Interviewer: The site on this DUF2384 domain-containing protein from Hyphomicrobiales mixes greasy side chains with charged ones, across helices and loops. How does a nanobody cover the oily parts while satisfying the polar groups beside them?

The target is: MFTPRELEIAASAVVRLFRKWDLSDGTACQILGNLAPETYSAWQRSDFGQIDQDVGIRLSLLIGIHKCLRTLFKDPERGYSWIRIANSAFDHLPPLEVMAKGDIASLAYVRARLETMMTDVSSW

The starting nanobody, numbered sequentially rather than by an antibody scheme, is: QVQLQESGGGLVQPGGSLRLSCAASGDVSSIVVMGWYRQSPGKQRELVATILQTGATKHVYSVKGRFTISRENAKNAWYLQMNSLKPEDTGVYYCHARTESMRSSWGQGTQVTVSS

Designer: We can compare replacements against the parent sequence, meaning the best design so far. All structures and outcomes here come from a model's predictions of the interface, not from measurement.

Interviewer: Take V32T+T54Y. Binder V32 in CDR1 lies against target F73 and M117, while T54 in CDR2 touches target F73 and hydrogen-bonds to the T71 backbone.

Designer: It ranks far worse, and the model cannot place it reliably. Threonine may suit that greasy patch poorly, or tyrosine may crowd the target backbone.

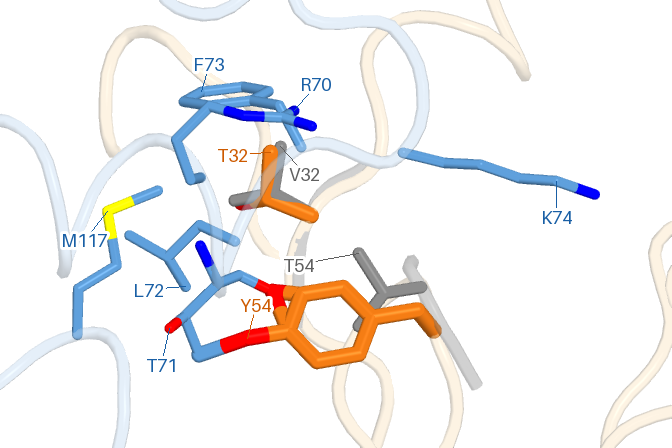
V32T+T54Y near target T71, F73 and M117, with old side chains gray, new ones orange and target residues blue. In every panel, a dashed line is a polar contact in that particular model; the text follows the consensus of the predictions, so the two can differ.

Interviewer: What about S29G+L52N+R103D? Binder S29 and R103 graze target R78 and S88 respectively, and L52 rests on target T71.

Designer: The model finds it much less likely to bind, with no dependable pose. Losing leucine's nonpolar contact is a plausible cause, though the glycine or the charge reversal could also matter.

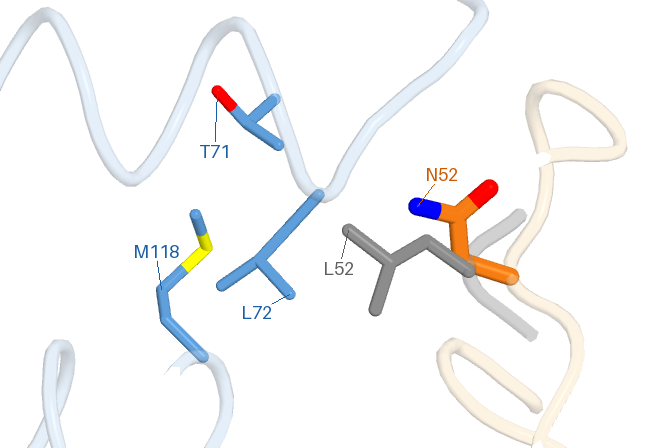
L52N beside target T71, L72 and M118.

Interviewer: And T54R+R98N+S101Y? Besides T54, this changes CDR3, where R98 touches target M117 near the like-charged R113, and S101 hydrogen-bonds with the target backbone at S88.

Designer: It scores below the parent sequence. Binder R54 bonds to the backbone of target R70 instead of T71, N98 still meets target M117, and Y101 leans on target I85 without the S88 bonds. Those lost bonds may outweigh any relief of repulsion.

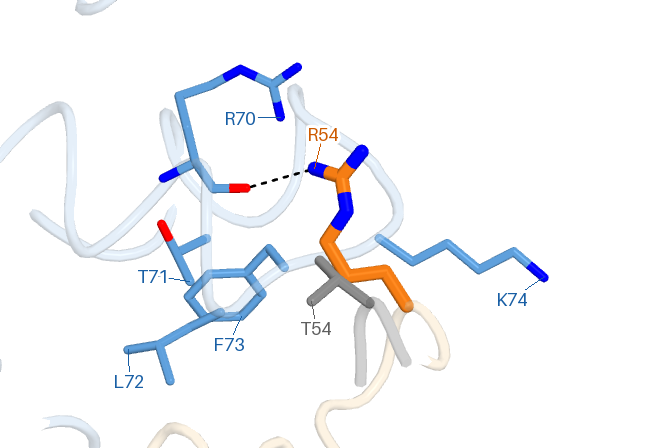
T54R with target R70, T71 and K74.

Interviewer: Next is A97K+E100Y+M102R. Binder A97 has no steady contact. E100 forms a salt bridge with target R78, touches F73 and I85, and bonds to W82 through its backbone. M102 nestles among target W82, N87, A89, F90, R113, L114 and M117.

Designer: This is predicted to be severely damaging, and no trustworthy complex emerges. It removes the salt bridge and puts a positive charge in a largely hydrophobic pocket beside target R113. Either could be enough.

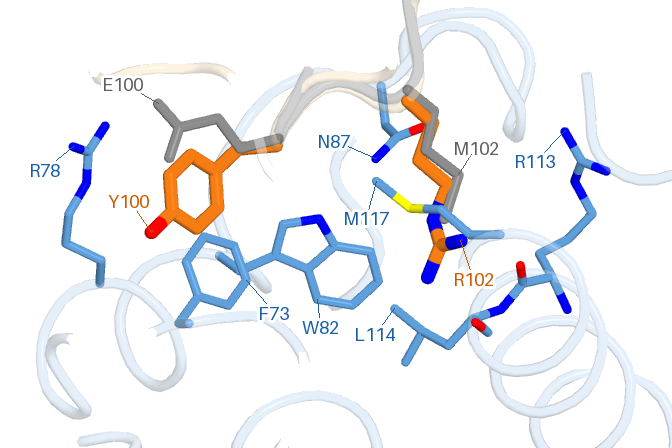
E100Y+M102R overlaid on the parent's pose, near target R78, W82, R113 and M117.

Interviewer: How about H96F+E100L? Binder H96 has no lasting target contact, and E100 is the partner of target R78.

Designer: The modelled interface deteriorates sharply, leaving the pose uncertain. Leucine cannot pair with arginine, which may explain it, although F96 could disturb the nanobody itself.

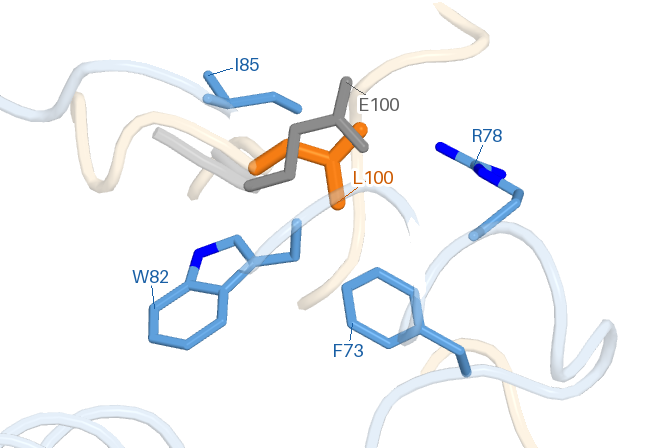
E100L beside target F73, R78, W82 and I85.

Interviewer: L52Y+R98F puts aromatic rings where the binder touches target T71 and M117. What happens?

Designer: It is predicted to be tolerated, ranking about level, and the parent sequence stays. Binder Y52 keeps target T71 and adds contact and a backbone hydrogen bond at M118, while F98 lies against target M117. Binder V32 and Y37 lose their contacts with target M117 and V121, so gains and losses may cancel.

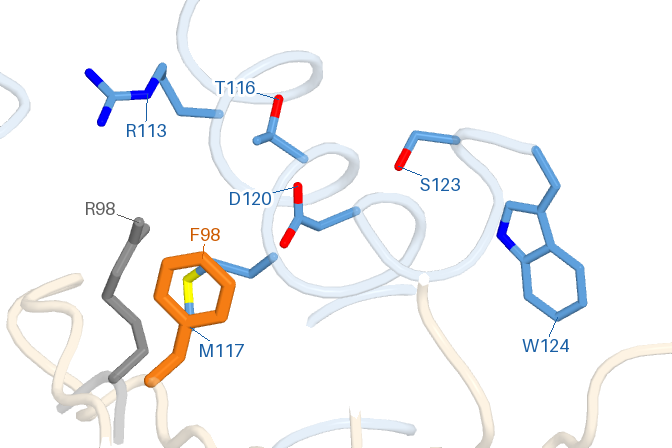
R98F among target R113, M117 and W124.

Interviewer: Then L52F+Q53R? Binder L52 contacts target T71, and Q53 lies along target K74, hydrogen-bonding to its backbone.

Designer: That ranks far below the parent sequence, without a credible pose. Since a ring at 52 is tolerated in the previous design, I suspect the arginine, which brings positive charge toward target K74 and R78.

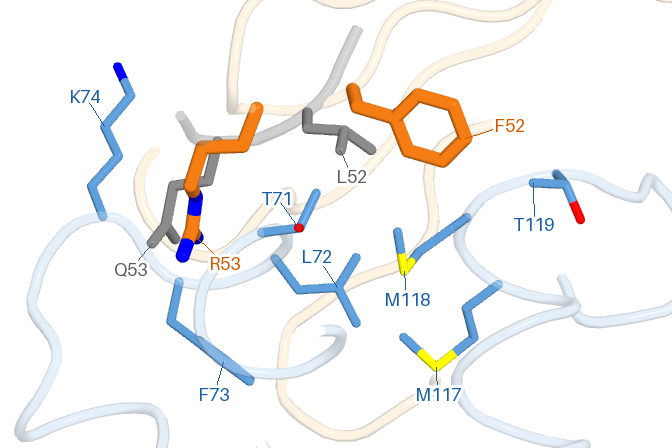
L52F+Q53R near target T71, K74 and M118.

Interviewer: What of S29G+T54P+E100D? Binder S29 brushes target R78, E100 pairs with it, and T54 bonds to the target T71 backbone.

Designer: By the model, binding becomes far less likely, and the placement is unresolved. Proline has neither a hydroxyl nor a backbone NH and could distort CDR2, but the three effects cannot be separated.

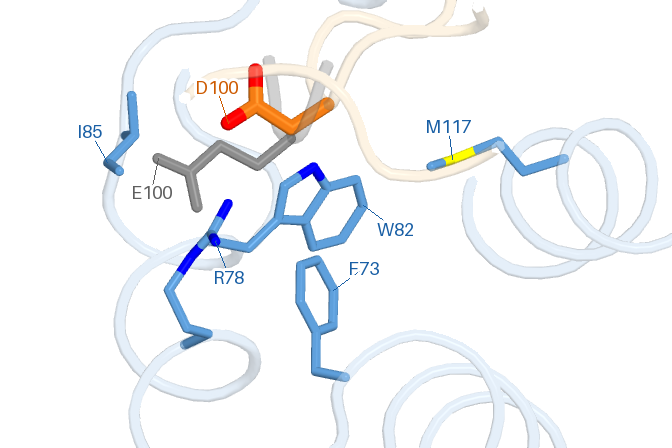
E100D near target F73, R78 and W82.

Interviewer: Consider S30W+T50M. Binder S30 only skims target R78, and T50 has no steady partner.

Designer: The ranking is essentially unchanged, so neither is kept. Binder W30 merely grazes target R78 and I85. M50 reaches target M118 and T119, but binder V32 loses target M117. Extra contact at the margins apparently adds little.

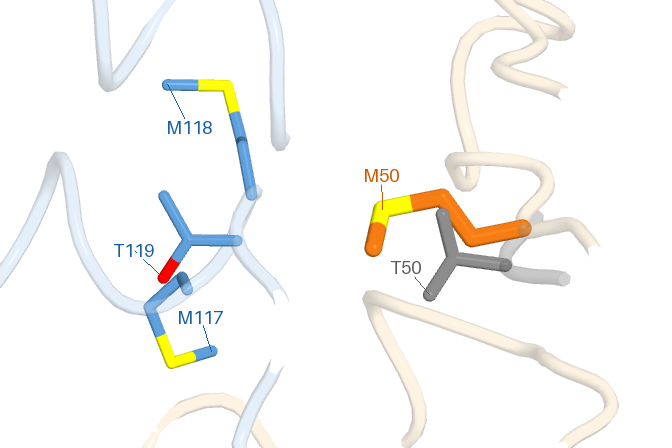
T50M with target M117, M118 and T119.

Interviewer: And E100Q+S101R, at the binder's salt bridge to target R78 and its backbone bonds to target S88?

Designer: It ranks worse. Binder Q100 holds target R78 by a hydrogen bond alone, and R101 trades the S88 bonds for contact with target I85 and a bond to the A86 backbone. Both the neutralized charge and the larger side chain may contribute.

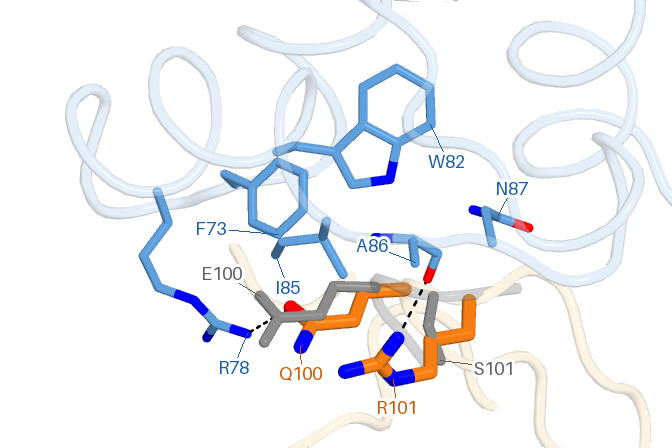
E100Q+S101R near target R78, I85 and A86.

Interviewer: Now T54S+A56I. Binder T54 touches target F73 and bonds to the T71 backbone, while A56 has no regular contact.

Designer: The modelled interface improves, and this becomes the parent sequence. Binder S54 keeps the T71 bond and adds a backbone-to-backbone bond with target L72, while I56 just brushes target T71. Dropping threonine's methyl may let CDR2 settle closer, though isoleucine could share the credit.

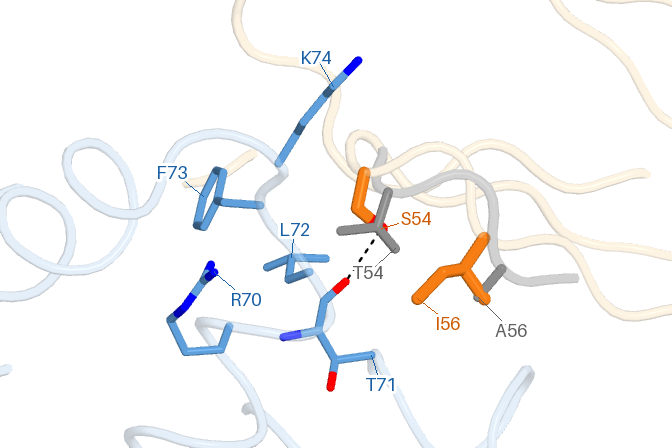
T54S+A56I beside target T71, L72, F73 and K74.

Interviewer: From there, S54A+M102L? Binder S54 bonds to target T71 and L72, and M102 occupies the pocket lined by target W82, L114 and M117.

Designer: It scores far below its parent, with no reliable docking. Alanine lacks the hydroxyl that bonds to the target backbone, and branched leucine may fit the pocket poorly. Either might be responsible.

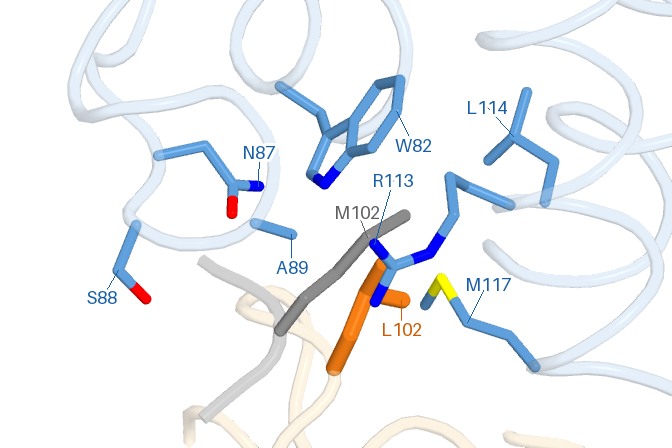
M102L among target W82, R113, L114 and M117.

Interviewer: What about S54P+S101L? These binder serines hydrogen-bond to the target at T71 and L72, and at S88, respectively.

Designer: The prediction is heavily damaging, and the model settles on no clear arrangement. Both hydroxyls disappear and proline constrains the loop, probably disrupting the close polar fit.

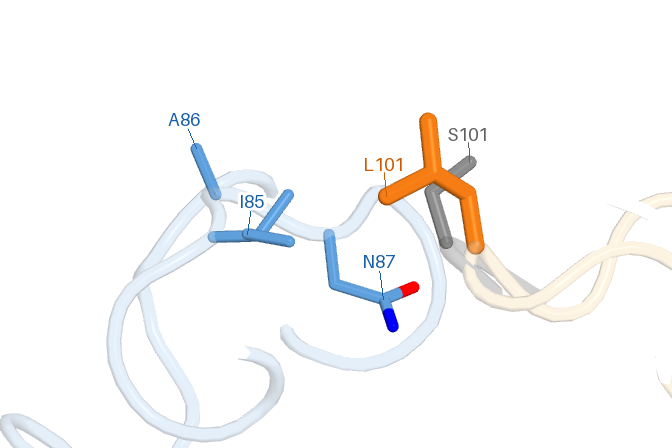
S101L beside target I85, A86 and N87.

Interviewer: Next comes V32L+Q53D+M102F. Binder V32 now touches target L72, F73 and M117, Q53 bonds to the target K74 backbone, and M102 sits in the pocket.

Designer: This is predicted to be advantageous, and all three carry forward. Binder L32 covers target F73 and M117, D53 keeps the K74 bond, and F102 lies among target W82, A89, R113, L114 and M117. Framework Y37 and R45 also gain contacts around target S122. A rigid ring may fill the pocket better, and an acid suits the basic neighborhood, but neither is tested alone.

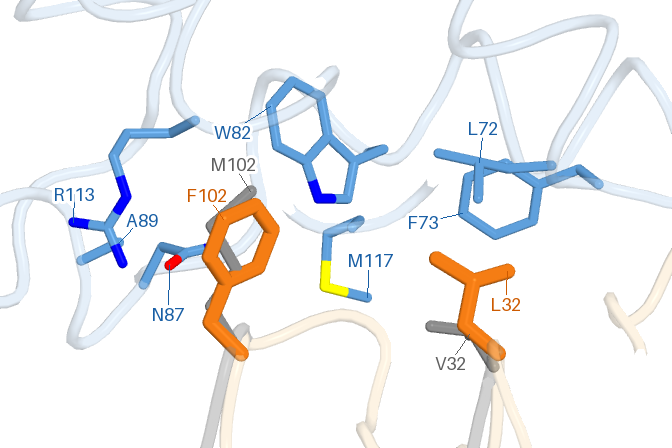
V32L+M102F near target F73, W82, R113 and M117.

Interviewer: And D53E+R98S? Binder D53 bonds to the target K74 backbone, while R98 lies on target M117 and now bonds to the T116 backbone.

Designer: The model rates it less likely to bind. Binder E53 keeps its bond and even gains a salt bridge with target R78, but S98 hardly reaches target M117 and loses the T116 bond. Shortening residue 98 seems the likelier cost.

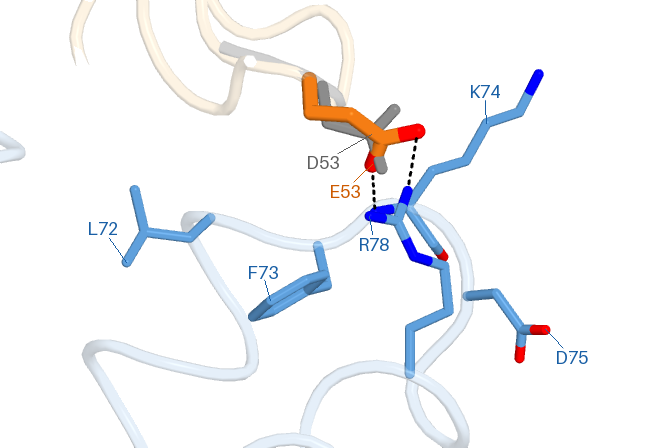
D53E beside target K74, D75 and R78.

Interviewer: What does T99D+E100D do? Binder T99 grazes target M117, and E100 touches target F73, pairs with R78 and bonds through its backbone to W82 and N87.

Designer: It scores above the parent sequence and replaces it. Binder D99 remains peripheral. D100 gives up target F73 but keeps the salt bridge and backbone bonds, and binder S101 gains a hydrogen bond to target N87. The shorter acid may seat CDR3 better, or the added charge may help. E100D's earlier poor showing therefore probably reflects its companions or its different parent.

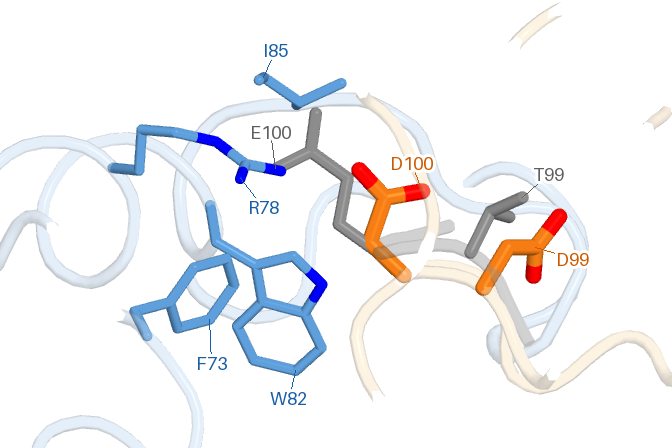
T99D+E100D near target F73, R78 and W82.

Interviewer: Take S54T+F102N. Binder S54 bonds to target T71 and L72, and F102 fills the pocket, now touching target F90 too.

Designer: It ranks much worse. Binder T54 keeps the T71 bond but loses the one to target L72. N102 bonds to target S88 and touches A89 and W124, abandoning most of the pocket. Threonine is compatible with the starting pose, so the vacated pocket is probably the larger loss.

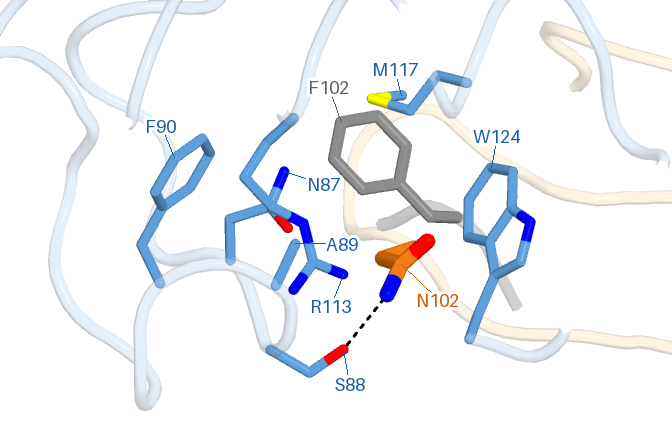
F102N with target S88, A89, M117 and W124.

Interviewer: Which design comes out best overall?

Designer: The one carrying V32L+Q53D+T54S+A56I+T99D+E100D+M102F. It ranks far above the start, with a confidently predicted interface.

Its sequence is: QVQLQESGGGLVQPGGSLRLSCAASGDVSSILVMGWYRQSPGKQRELVATILDSGITKHVYSVKGRFTISRENAKNAWYLQMNSLKPEDTGVYYCHARDDSFRSSWGQGTQVTVSS

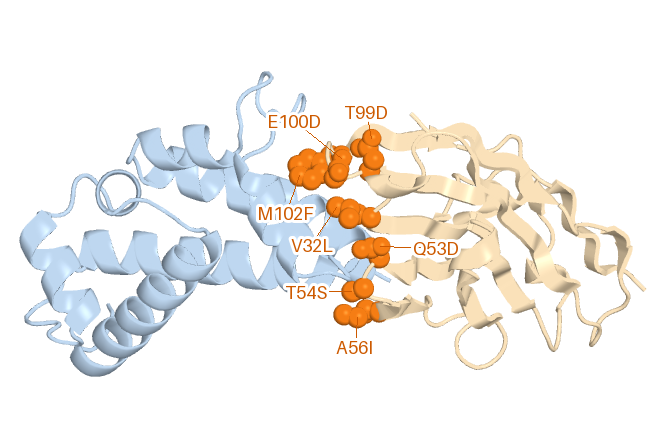
The whole final complex, with the target pale blue, the binder pale orange and side chains that differ from the start as orange spheres.

Interviewer: So what does this target want from a binder?

Designer: The predictions favor a large hydrophobic residue at binder 102, with phenylalanine in the best design, for the pocket around target W82, F90, L114 and M117. Binder 32 and 33 supply nonpolar cover for target F73 and M117, helped at M117 by a long or bulky residue at 98. Target R78 is met by acids, aspartates at binder 100 and 53 in the final model. Serines at binder 54 and 101 make close hydrogen bonds, to the target's T71 and L72 backbone and to N87, while leucine at binder 52 rests alongside T71 and L72.

The predictions disfavor designs with polar or charged residues at binder 102, no acid at 100, arginine at 53, proline at 54, or bulk at 54 or 101. Because every replacement comes with others, these are inferences from combinations.